# Nanobody variants against a streptococcal DJ-1/PfpI domain-containing protein

The target is a DJ-1/PfpI domain-containing protein from Streptococcus.

Target sequence: MKKVLCIIYPNFSLYEITTLTSTLALSFDITIDYVASENSIVVSEDGLSCQPTKTLNQIRIEDYSCVILPGMVNIGPALQDEKLISFLRSLNEQDILIAAISSSGKFQSKSCPAR

Starting nanobody (VHH), numbered sequentially along the chain: QVQLVESGGGLVQAGGTLKLSCAASGSSLRLWDLAWYRQAPGKQRELVASITSGGRTNYADSVKGRFTISKDNAENTLYLRMNSLKPEDTAVYYCKAGLNIVIYGLDYWGQGTQVTVSS

Modelled complex:
Amino acid sequence: MKKVLCIIYPNFSLYEITTLTSTLALSFDITIDYVASENSIVVSEDGLSCQPTKTLNQIRIEDYSCVILPGMVNIGPALQDEKLISFLRSLNEQDILIAAISSSGKFQSKSCPAR
Amino acid sequence: QVQLVESGGGLVQAGGTLKLSCAASGSSLRLWDLAWYRQAPGKQRELVASITSGGRTNYADSVKGRFTISKDNAENTLYLRMNSLKPEDTAVYYCKAGLNIVIYGLDYWGQGTQVTVSS
Repeated sequence: MKKVLCIIYPNFSLYEITTLTSTLALSFDITIDYVASENSIVVSEDGLSCQPTKTLNQIRIEDYSCVILPGMVNIGPALQDEKLISFLRSLNEQDILIAAISSSGKFQSKSCPAR
Repeated sequence: QVQLVESGGGLVQAGGTLKLSCAASGSSLRLWDLAWYRQAPGKQRELVASITSGGRTNYADSVKGRFTISKDNAENTLYLRMNSLKPEDTAVYYCKAGLNIVIYGLDYWGQGTQVTVSS
């Protein structure tokens, strides 16, 4: 079974994804890669220090069945990260399911239609 | 936040030249699709020129051969060089930056700069 890719970035909304990620990991035994643009600590919006499991340069999108995009309160920091933006643009051309979790910002929720 | 600030507008006599600038902050314009629009009094806003992130340009028929869109990624600035200006080019000119990322379409607009071409 293919893995799931979860993007993390500064001030990402950890609580919005935990039910989904726990269900995938614990109920379905699906591997989740937590991926950031750089190999450095990412701090969630509620202050938890998160070490990414991989960076954008270390992944191949074809290894994944779904991309989880956590909500962010302020999209501005993500828009300053050219490596992240380039990756998100590349997803427009991929046949991959996107789970985007809505917040008061630019991202909107979309469930993965197939499991 | 992404902000776009236009400059370089003004009053010019017919046949003259102006260069508009659109300075961006909050994101690098390199990956964005960029455009200039204009709106004359009582008319709808219309596309003047566009440049894709890959560098492909497009122009409205009314400005083709007279106007040139370009960008400088190092200065994070979009330009419009306007030659052979006509009174019909009188309008407020707006800079637009567009980015499609996954399921999101992001559009940002500048405040506009007035261009007035007198006879």

All structures and binding effects here are computed predictions, not measurements.

## Gly26His + Leu106Trp

Gly26His + Leu106Trp has a negative predicted effect. The replacements enlarge side chains in the binder's CDR1 and CDR3. Neither this variant nor the starting design docks reliably, so the comparison is uncertain, and the start remains the baseline.

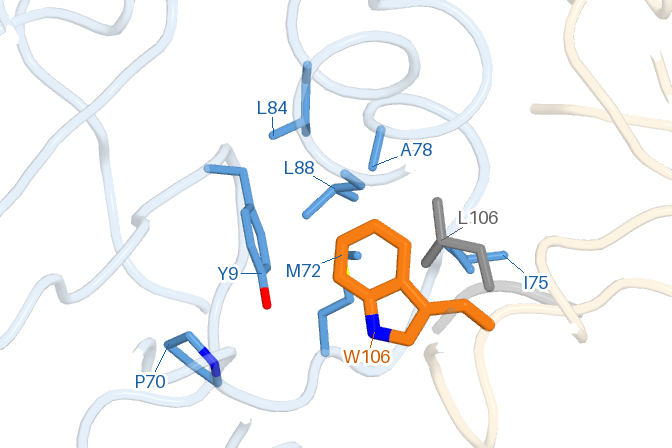
Leu106Trp near target Met72, Ile75 and Leu84, with the old binder laid onto the new pose, the old side chain gray, the new one orange and target residues blue. Dashes in these pictures mark polar contacts in a single prediction; a bond that most other predictions lack is treated as absent in the text.

## Leu29Ile + Asn100Asp

Leu29Ile + Asn100Asp is predicted to bind more weakly. One replacement shifts a side-chain branch in CDR1, and the other adds negative charge to CDR3. Without a dependable pose, no contact can explain the result.

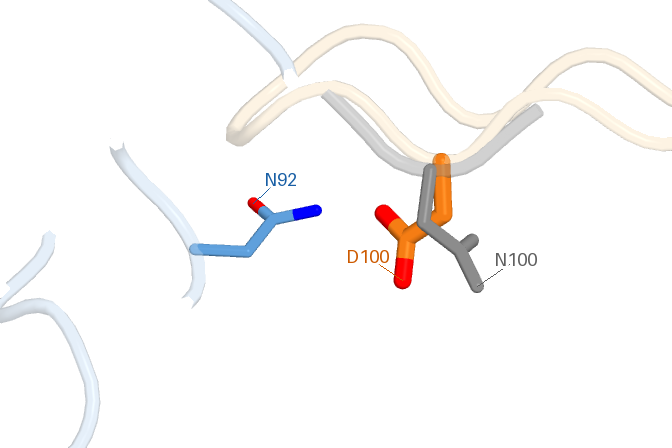
Asn100Asp beside target Asn92.

## Leu31Gln + Tyr104Asn

With Leu31Gln + Tyr104Asn, predicted binding is reduced. CDR1 and CDR3 each trade hydrophobic surface for a polar amide, but the binder's placement is too uncertain to show whether that is the cause.

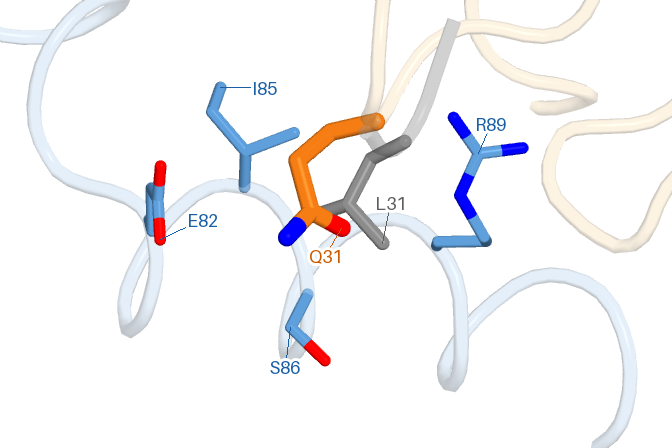
Leu31Gln with target Glu82, Ile85, Ser86 and Arg89.

## Leu31Glu + Ile103Leu

The predicted effect of Leu31Glu + Ile103Leu is negative. An acid in CDR1 and a conservative swap in CDR3 leave the docking unresolved, so the reason is unclear.

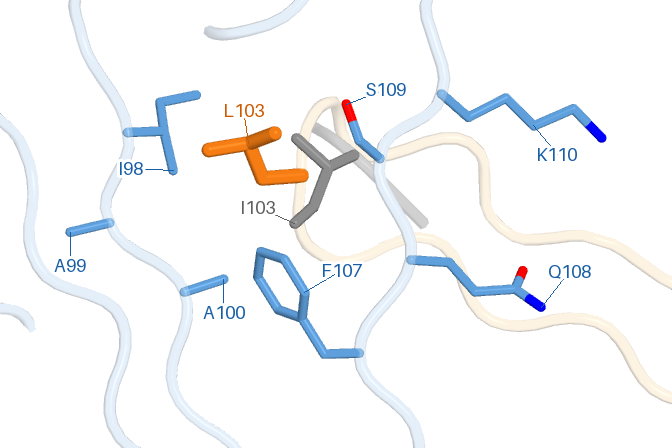
Ile103Leu with target Ile98, Ala100 and Phe107.

## Ser53Arg + Val102Ile

Ser53Arg + Val102Ile is predicted to bind more weakly. It adds a long, positive side chain to CDR2 and slight bulk to CDR3. Again there is no trustworthy complex to interpret, and the start stays as the baseline.

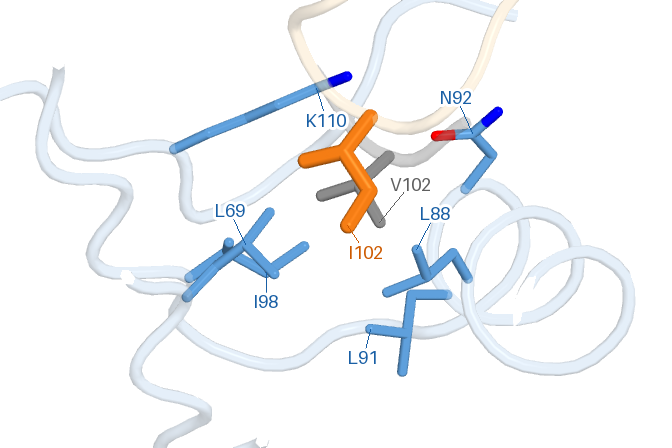
Val102Ile with target Leu69, Leu88 and Ile98.

## Gly98His + Gly105Asp

Gly98His + Gly105Asp improves predicted binding and becomes the baseline. The binder now adopts a credible pose, in which its Asp105 lies against target Lys110 while its His98 has no consistent partner. Replacing two glycines may restrict CDR3 to a shape that fits, although their contributions cannot be separated.

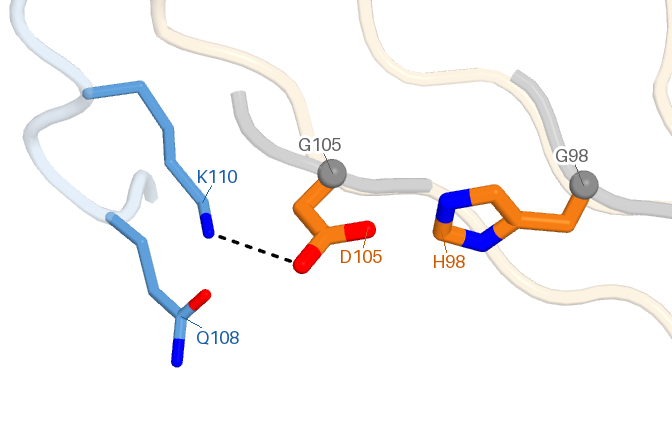
Gly98His + Gly105Asp with target Gln108 and Lys110.

## Leu31Tyr + Leu99Tyr

Leu31Tyr + Leu99Tyr is predicted to bind much more weakly and is dropped. In the baseline, binder Leu31 in CDR1 rests on target Glu82, Ile85, Ser86 and Arg89, with a backbone hydrogen bond to Arg89. Binder Leu99 in CDR3 shares Ile85 and Arg89. The variant has no reliable pose, perhaps because two aromatic rings overcrowd this helical surface.

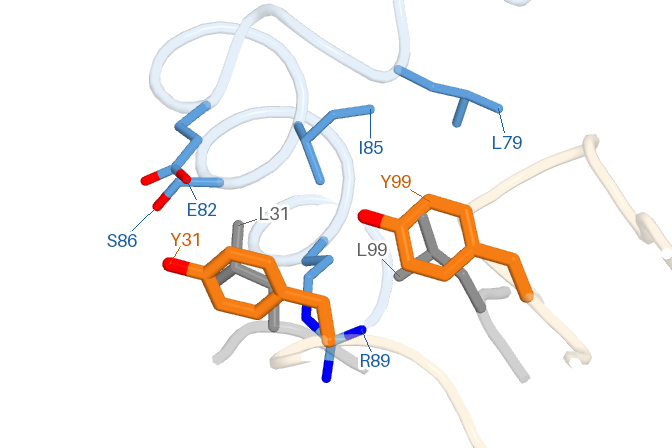
Leu31Tyr + Leu99Tyr with target Glu82, Ile85, Ser86 and Arg89.

## Ile103Met + Tyr104Ala

Ile103Met + Tyr104Ala has a positive predicted effect and is carried forward. The pose shifts. Where binder Ile103 met target Ala100, Met103 reaches Leu69, Met72, Ile75 and Leu88. Binder Tyr104 covered target Met72, Ile75 and Phe107, whereas Ala104 keeps only Phe107.

Binder Met103 and Asp105 now form backbone-to-backbone hydrogen bonds with target Phe107. These gains appear to outweigh the loss of binder Leu99's contact with target Arg89 and binder Asn100's hydrogen bond to target Asn92. Removing the ring may let the flexible methionine enter the hydrophobic patch, but neither replacement is tested alone.

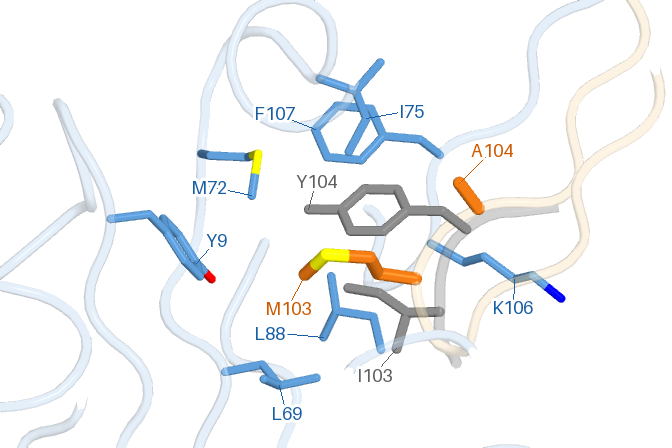
Ile103Met + Tyr104Ala with target Leu69, Met72, Ile75, Leu88 and Phe107.

## Gly26Leu

Gly26Leu reduces predicted binding, so glycine stays. Either residue at this CDR1 position only grazes target Leu79 and Gln80. Binder Ser27, however, exchanges its packing and hydrogen bond with target Leu79 for hydrogen bonds to Gln80. Binder Tyr108 gains contact with target Leu79, while binder Met103 loses its backbone bond to target Phe107. Glycine's flexibility may help seat the loop.

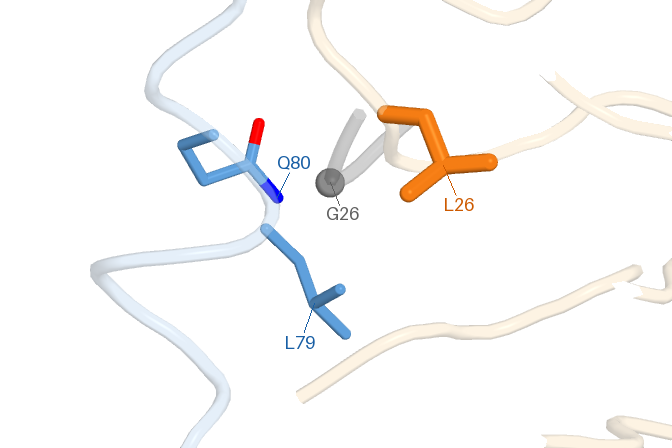
Gly26Leu beside target Leu79 and Gln80.

## Leu31Phe + Ala104Tyr

Leu31Phe + Ala104Tyr is predicted to bind more weakly and is set aside. Binder Phe31 extends leucine's contacts with target Ile85 and Ser86 to Glu82 and Arg89, but lacks the backbone hydrogen bond to Arg89. Binder Tyr104 leaves target Phe107 for Met72 and Ile75.

The pose shifts, bringing binder Val102 to target Leu88 and binder Met103 from target Met72 to Ala100. The backbone bonds to target Phe107 disappear. Tyrosine may compete with methionine for space, though phenylalanine could also be responsible.

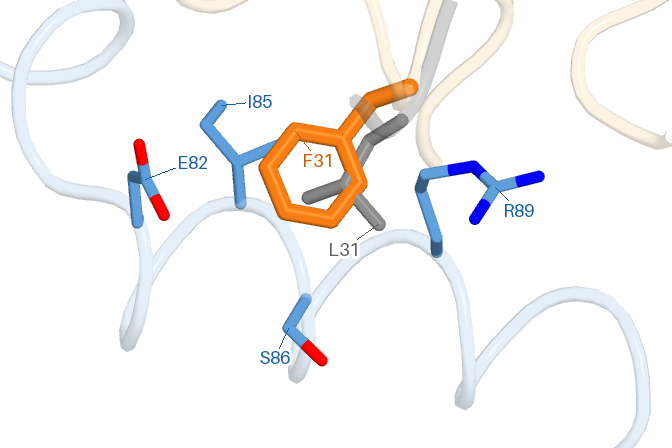
Leu31Phe with target Glu82, Ile85, Ser86 and Arg89.

## Leu99Met + Tyr108Trp

Predicted binding falls sharply with Leu99Met + Tyr108Trp, and the baseline stands. Binder Leu99 lay against target Ile85, while binder Tyr108 only brushed target Leu79, Ser109 and Ser111. With these longer or bulkier CDR3 side chains no dependable pose emerges, and the earlier contacts do not reveal which is to blame.

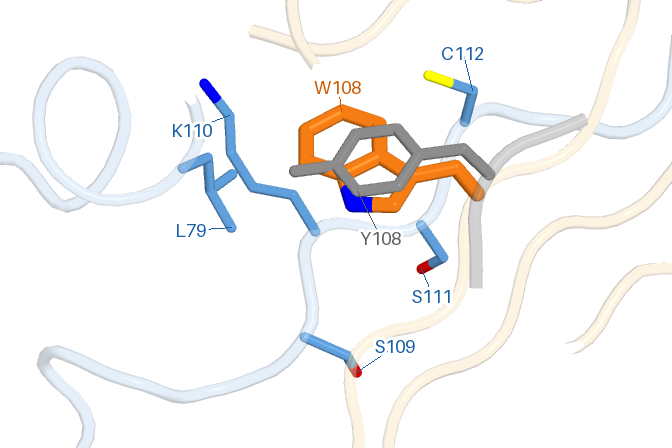
Tyr108Trp with target Leu79, Ser109 and Ser111.

## Leu31Val

Leu31Val is predicted to bind more tightly and becomes the baseline. Binder Val31 keeps leucine's contacts with target Ile85 and Ser86 and the backbone hydrogen bond to Arg89, and adds Glu82. Binder Ser28 gains a hydrogen bond to target Glu82. Target Arg89 gains a salt bridge from binder Asp33 and packing from binder Leu99, although binder Met103 leaves target Met72.

This single replacement suggests that a shorter hydrophobic side chain lets CDR1 settle closer to the helix, bringing its polar neighbours within reach of partners.

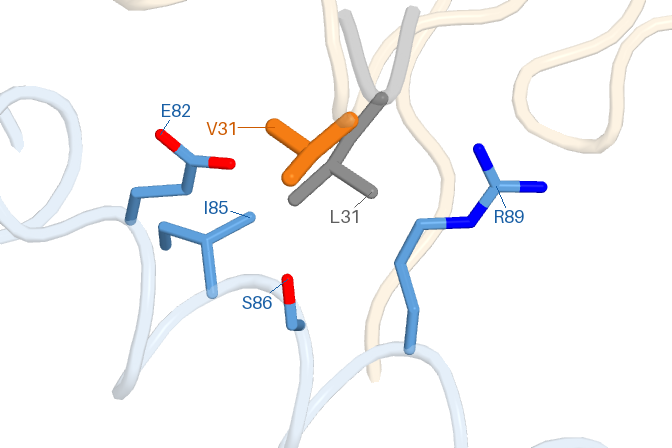
Leu31Val with target Glu82, Ile85, Ser86 and Arg89.

## Ser28Pro + Arg30Asn

The predicted effect of Ser28Pro + Arg30Asn is positive, and both CDR1 replacements are kept. Binder Pro28 gives up serine's hydrogen bond to target Glu82 but fits against both Gln80 and Glu82. Binder Asn30 still touches Glu82, with a hydrogen bond in place of arginine's salt bridge. Binder Trp109 loses contact with target Ser111.

The contacts alone do not explain the gain. Proline may stiffen the loop favorably, and an exposed salt bridge can be worth little because water competes for both charges.

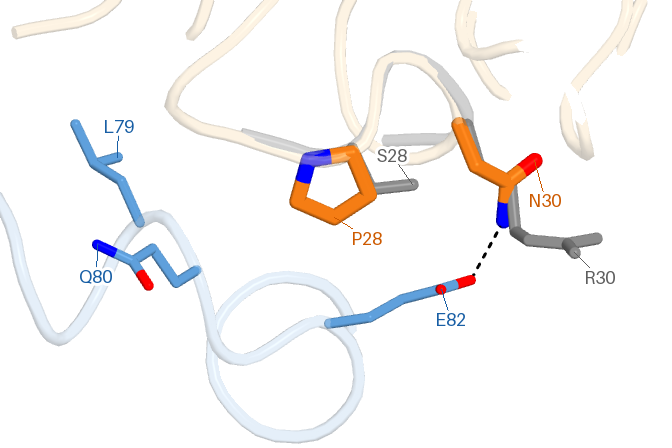
Ser28Pro + Arg30Asn with target Leu79, Gln80 and Glu82.

## Pro28Ser + Val31His

Pro28Ser + Val31His greatly reduces predicted binding and is discarded. Binder Ser28 touches target Glu82 but not Gln80, and binder Asn30 loses its packing against Glu82. In this baseline binder Val31 contacts target Glu82 and Ile85, to which His31 adds Ser86 and a backbone hydrogen bond to Arg89. The extra contacts evidently do not compensate, possibly because CDR1 is looser or must accommodate a polar ring.

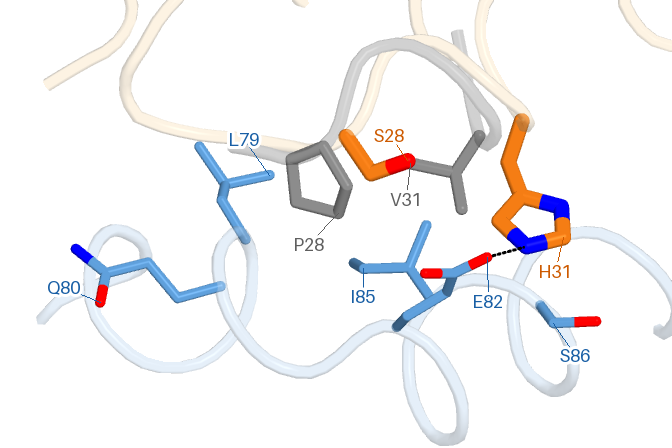
Pro28Ser + Val31His with target Gln80, Glu82, Ile85 and Ser86.

## Val102Ile + Leu106Ser

Val102Ile + Leu106Ser has a strongly negative predicted effect and is not kept. In the baseline CDR3, Val102 sits against the target's strand residues Leu69 and Ile98, and Leu106 spans target Leu79, Phe107, Gln108 and Ser109. The variant cannot be placed reliably. Serine removes a broad hydrophobic contact, a plausible cause, though isoleucine may also crowd its site.

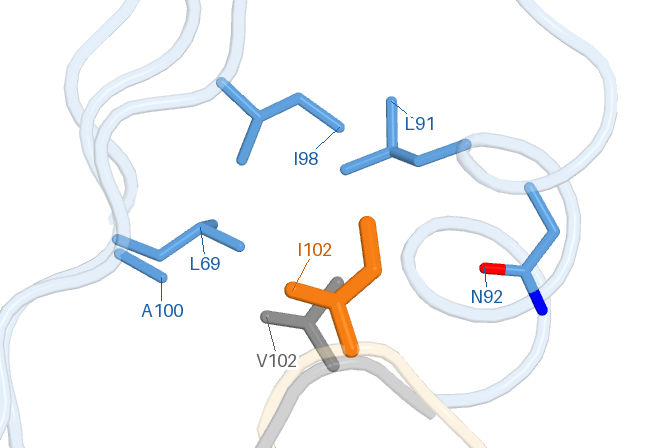
Val102Ile with target Leu69, Ile98 and Ala100.

## Gly26Leu + Asn30Tyr

Gly26Leu + Asn30Tyr is predicted to bind far more weakly, leaving the baseline in place. Binder Tyr30 touches and hydrogen-bonds to target Glu82 just as asparagine does. Binder Leu26 loses glycine's faint contact with target Leu79 and Gln80, and binder Ser27 no longer rests on Leu79. Since Gly26Leu was unfavorable alone, the loss cannot be assigned to tyrosine.

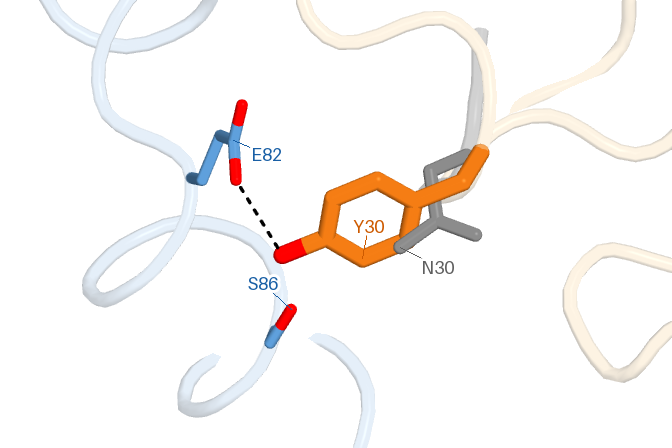
Asn30Tyr with target Glu82 and Ser86.

## His98Glu + Asp105Leu

With His98Glu + Asp105Leu, predicted binding is much reduced, and the pair is dropped. Binder Glu98, like histidine, only skims target Arg89 and forms no salt bridge. Binder Leu105 loses aspartate's backbone bond to target Phe107 and finds no steady partner.

Binder Met103 gains packing against target Phe107, but the contacts of binder Asn30 with target Glu82 and binder Leu99 with target Arg89 loosen, and binder Asn100 loses its hydrogen bond to target Lys106. The spread of losses suggests a change in CDR3's shape.

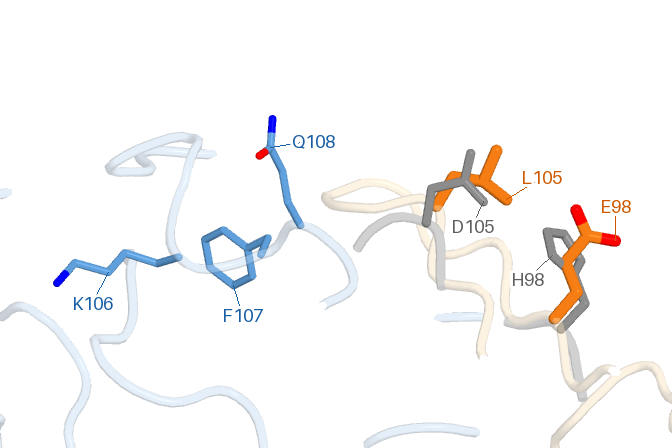
His98Glu + Asp105Leu with target Lys106, Phe107 and Gln108.

## Gly26Val + Leu99Val

Gly26Val + Leu99Val is predicted to bind much more weakly and is not retained. No credible pose remains. Valine may be too short to replace binder Leu99 against target Ile85 and Arg89. It also restricts the backbone where binder Gly26 lay at the edge of target Leu79 and Gln80.

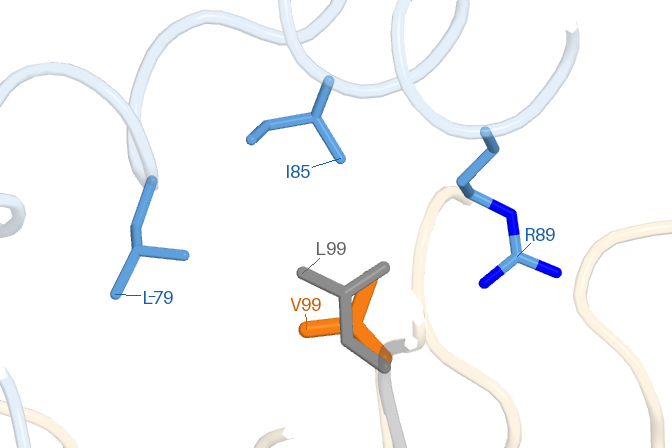
Leu99Val with target Leu79, Ile85 and Arg89.

## Gly26Leu + Val31Gln

The predicted effect of Gly26Leu + Val31Gln is strongly negative, and the baseline holds. Binder Leu26 gains a backbone hydrogen bond to target Gln80. Binder Gln31 goes beyond valine's packing, touching target Ile85, Ser86 and Arg89 and hydrogen-bonding to Arg89 and the Glu82 backbone.

Meanwhile binder Ser27 loses its hydrogen bond to target Leu79, and binder Pro28 and Asn30 lose packing against target Gln80 and Glu82, respectively. The new bonds seem to come at the expense of CDR1's overall fit.

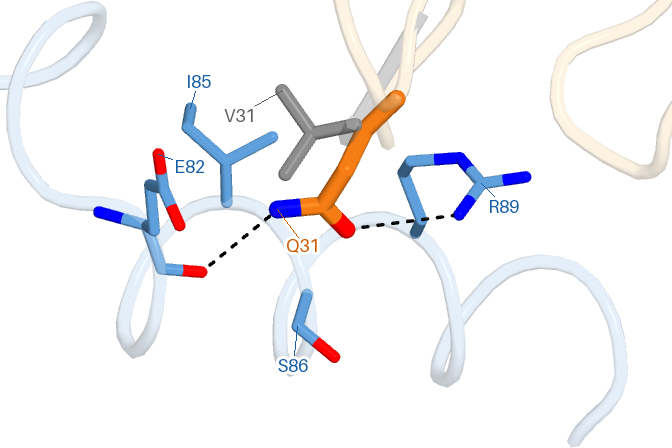
Val31Gln with target Glu82, Ile85, Ser86 and Arg89.

## What the predictions favor

The best design carries Ser28Pro + Arg30Asn + Leu31Val + Gly98His + Ile103Met + Tyr104Ala + Gly105Asp. It has a confidently modelled interface and is predicted to bind far more tightly than the start.

Final sequence: QVQLVESGGGLVQAGGTLKLSCAASGSPLNVWDLAWYRQAPGKQRELVASITSGGRTNYADSVKGRFTISKDNAENTLYLRMNSLKPEDTAVYYCKAHLNIVMADLDYWGQGTQVTVSS

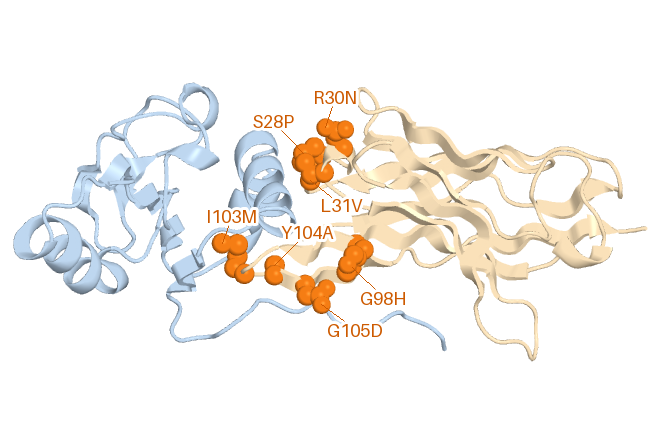
The whole final complex, with the target pale blue, the binder pale orange and side chains that differ from the start as orange spheres.

Along the target's helical surface from Leu79 to Arg89, the predictions favor a compact CDR1: flexible Gly26, Ser27 bonding to the target's Leu79 backbone, rigid Pro28, polar Asn30 at target Glu82, and small, hydrophobic Val31 against target Ile85. Target Arg89 takes a salt bridge from binder Asp33, a hydrogen bond from binder Ser53, and aliphatic packing from binder Leu99 and Ile101.

The target's hydrophobic Leu69, Leu88 and Ile98 suit the binder's Val102 and Met103, with a small residue at 104. Binder Met103 and Asp105 pair through their backbones with target Phe107, and binder Leu106 bridges that loop to target Leu79.

The predictions disfavor replacing binder Gly26 or Leu99, putting rings or long polar side chains at binder position 31, and disturbing the backbone pairing with target Phe107. Only Gly26Leu and Leu31Val are tested alone, so the other preferences are tentative. Throughout, extra contacts at one position count for little when the neighbouring residues lose their fit.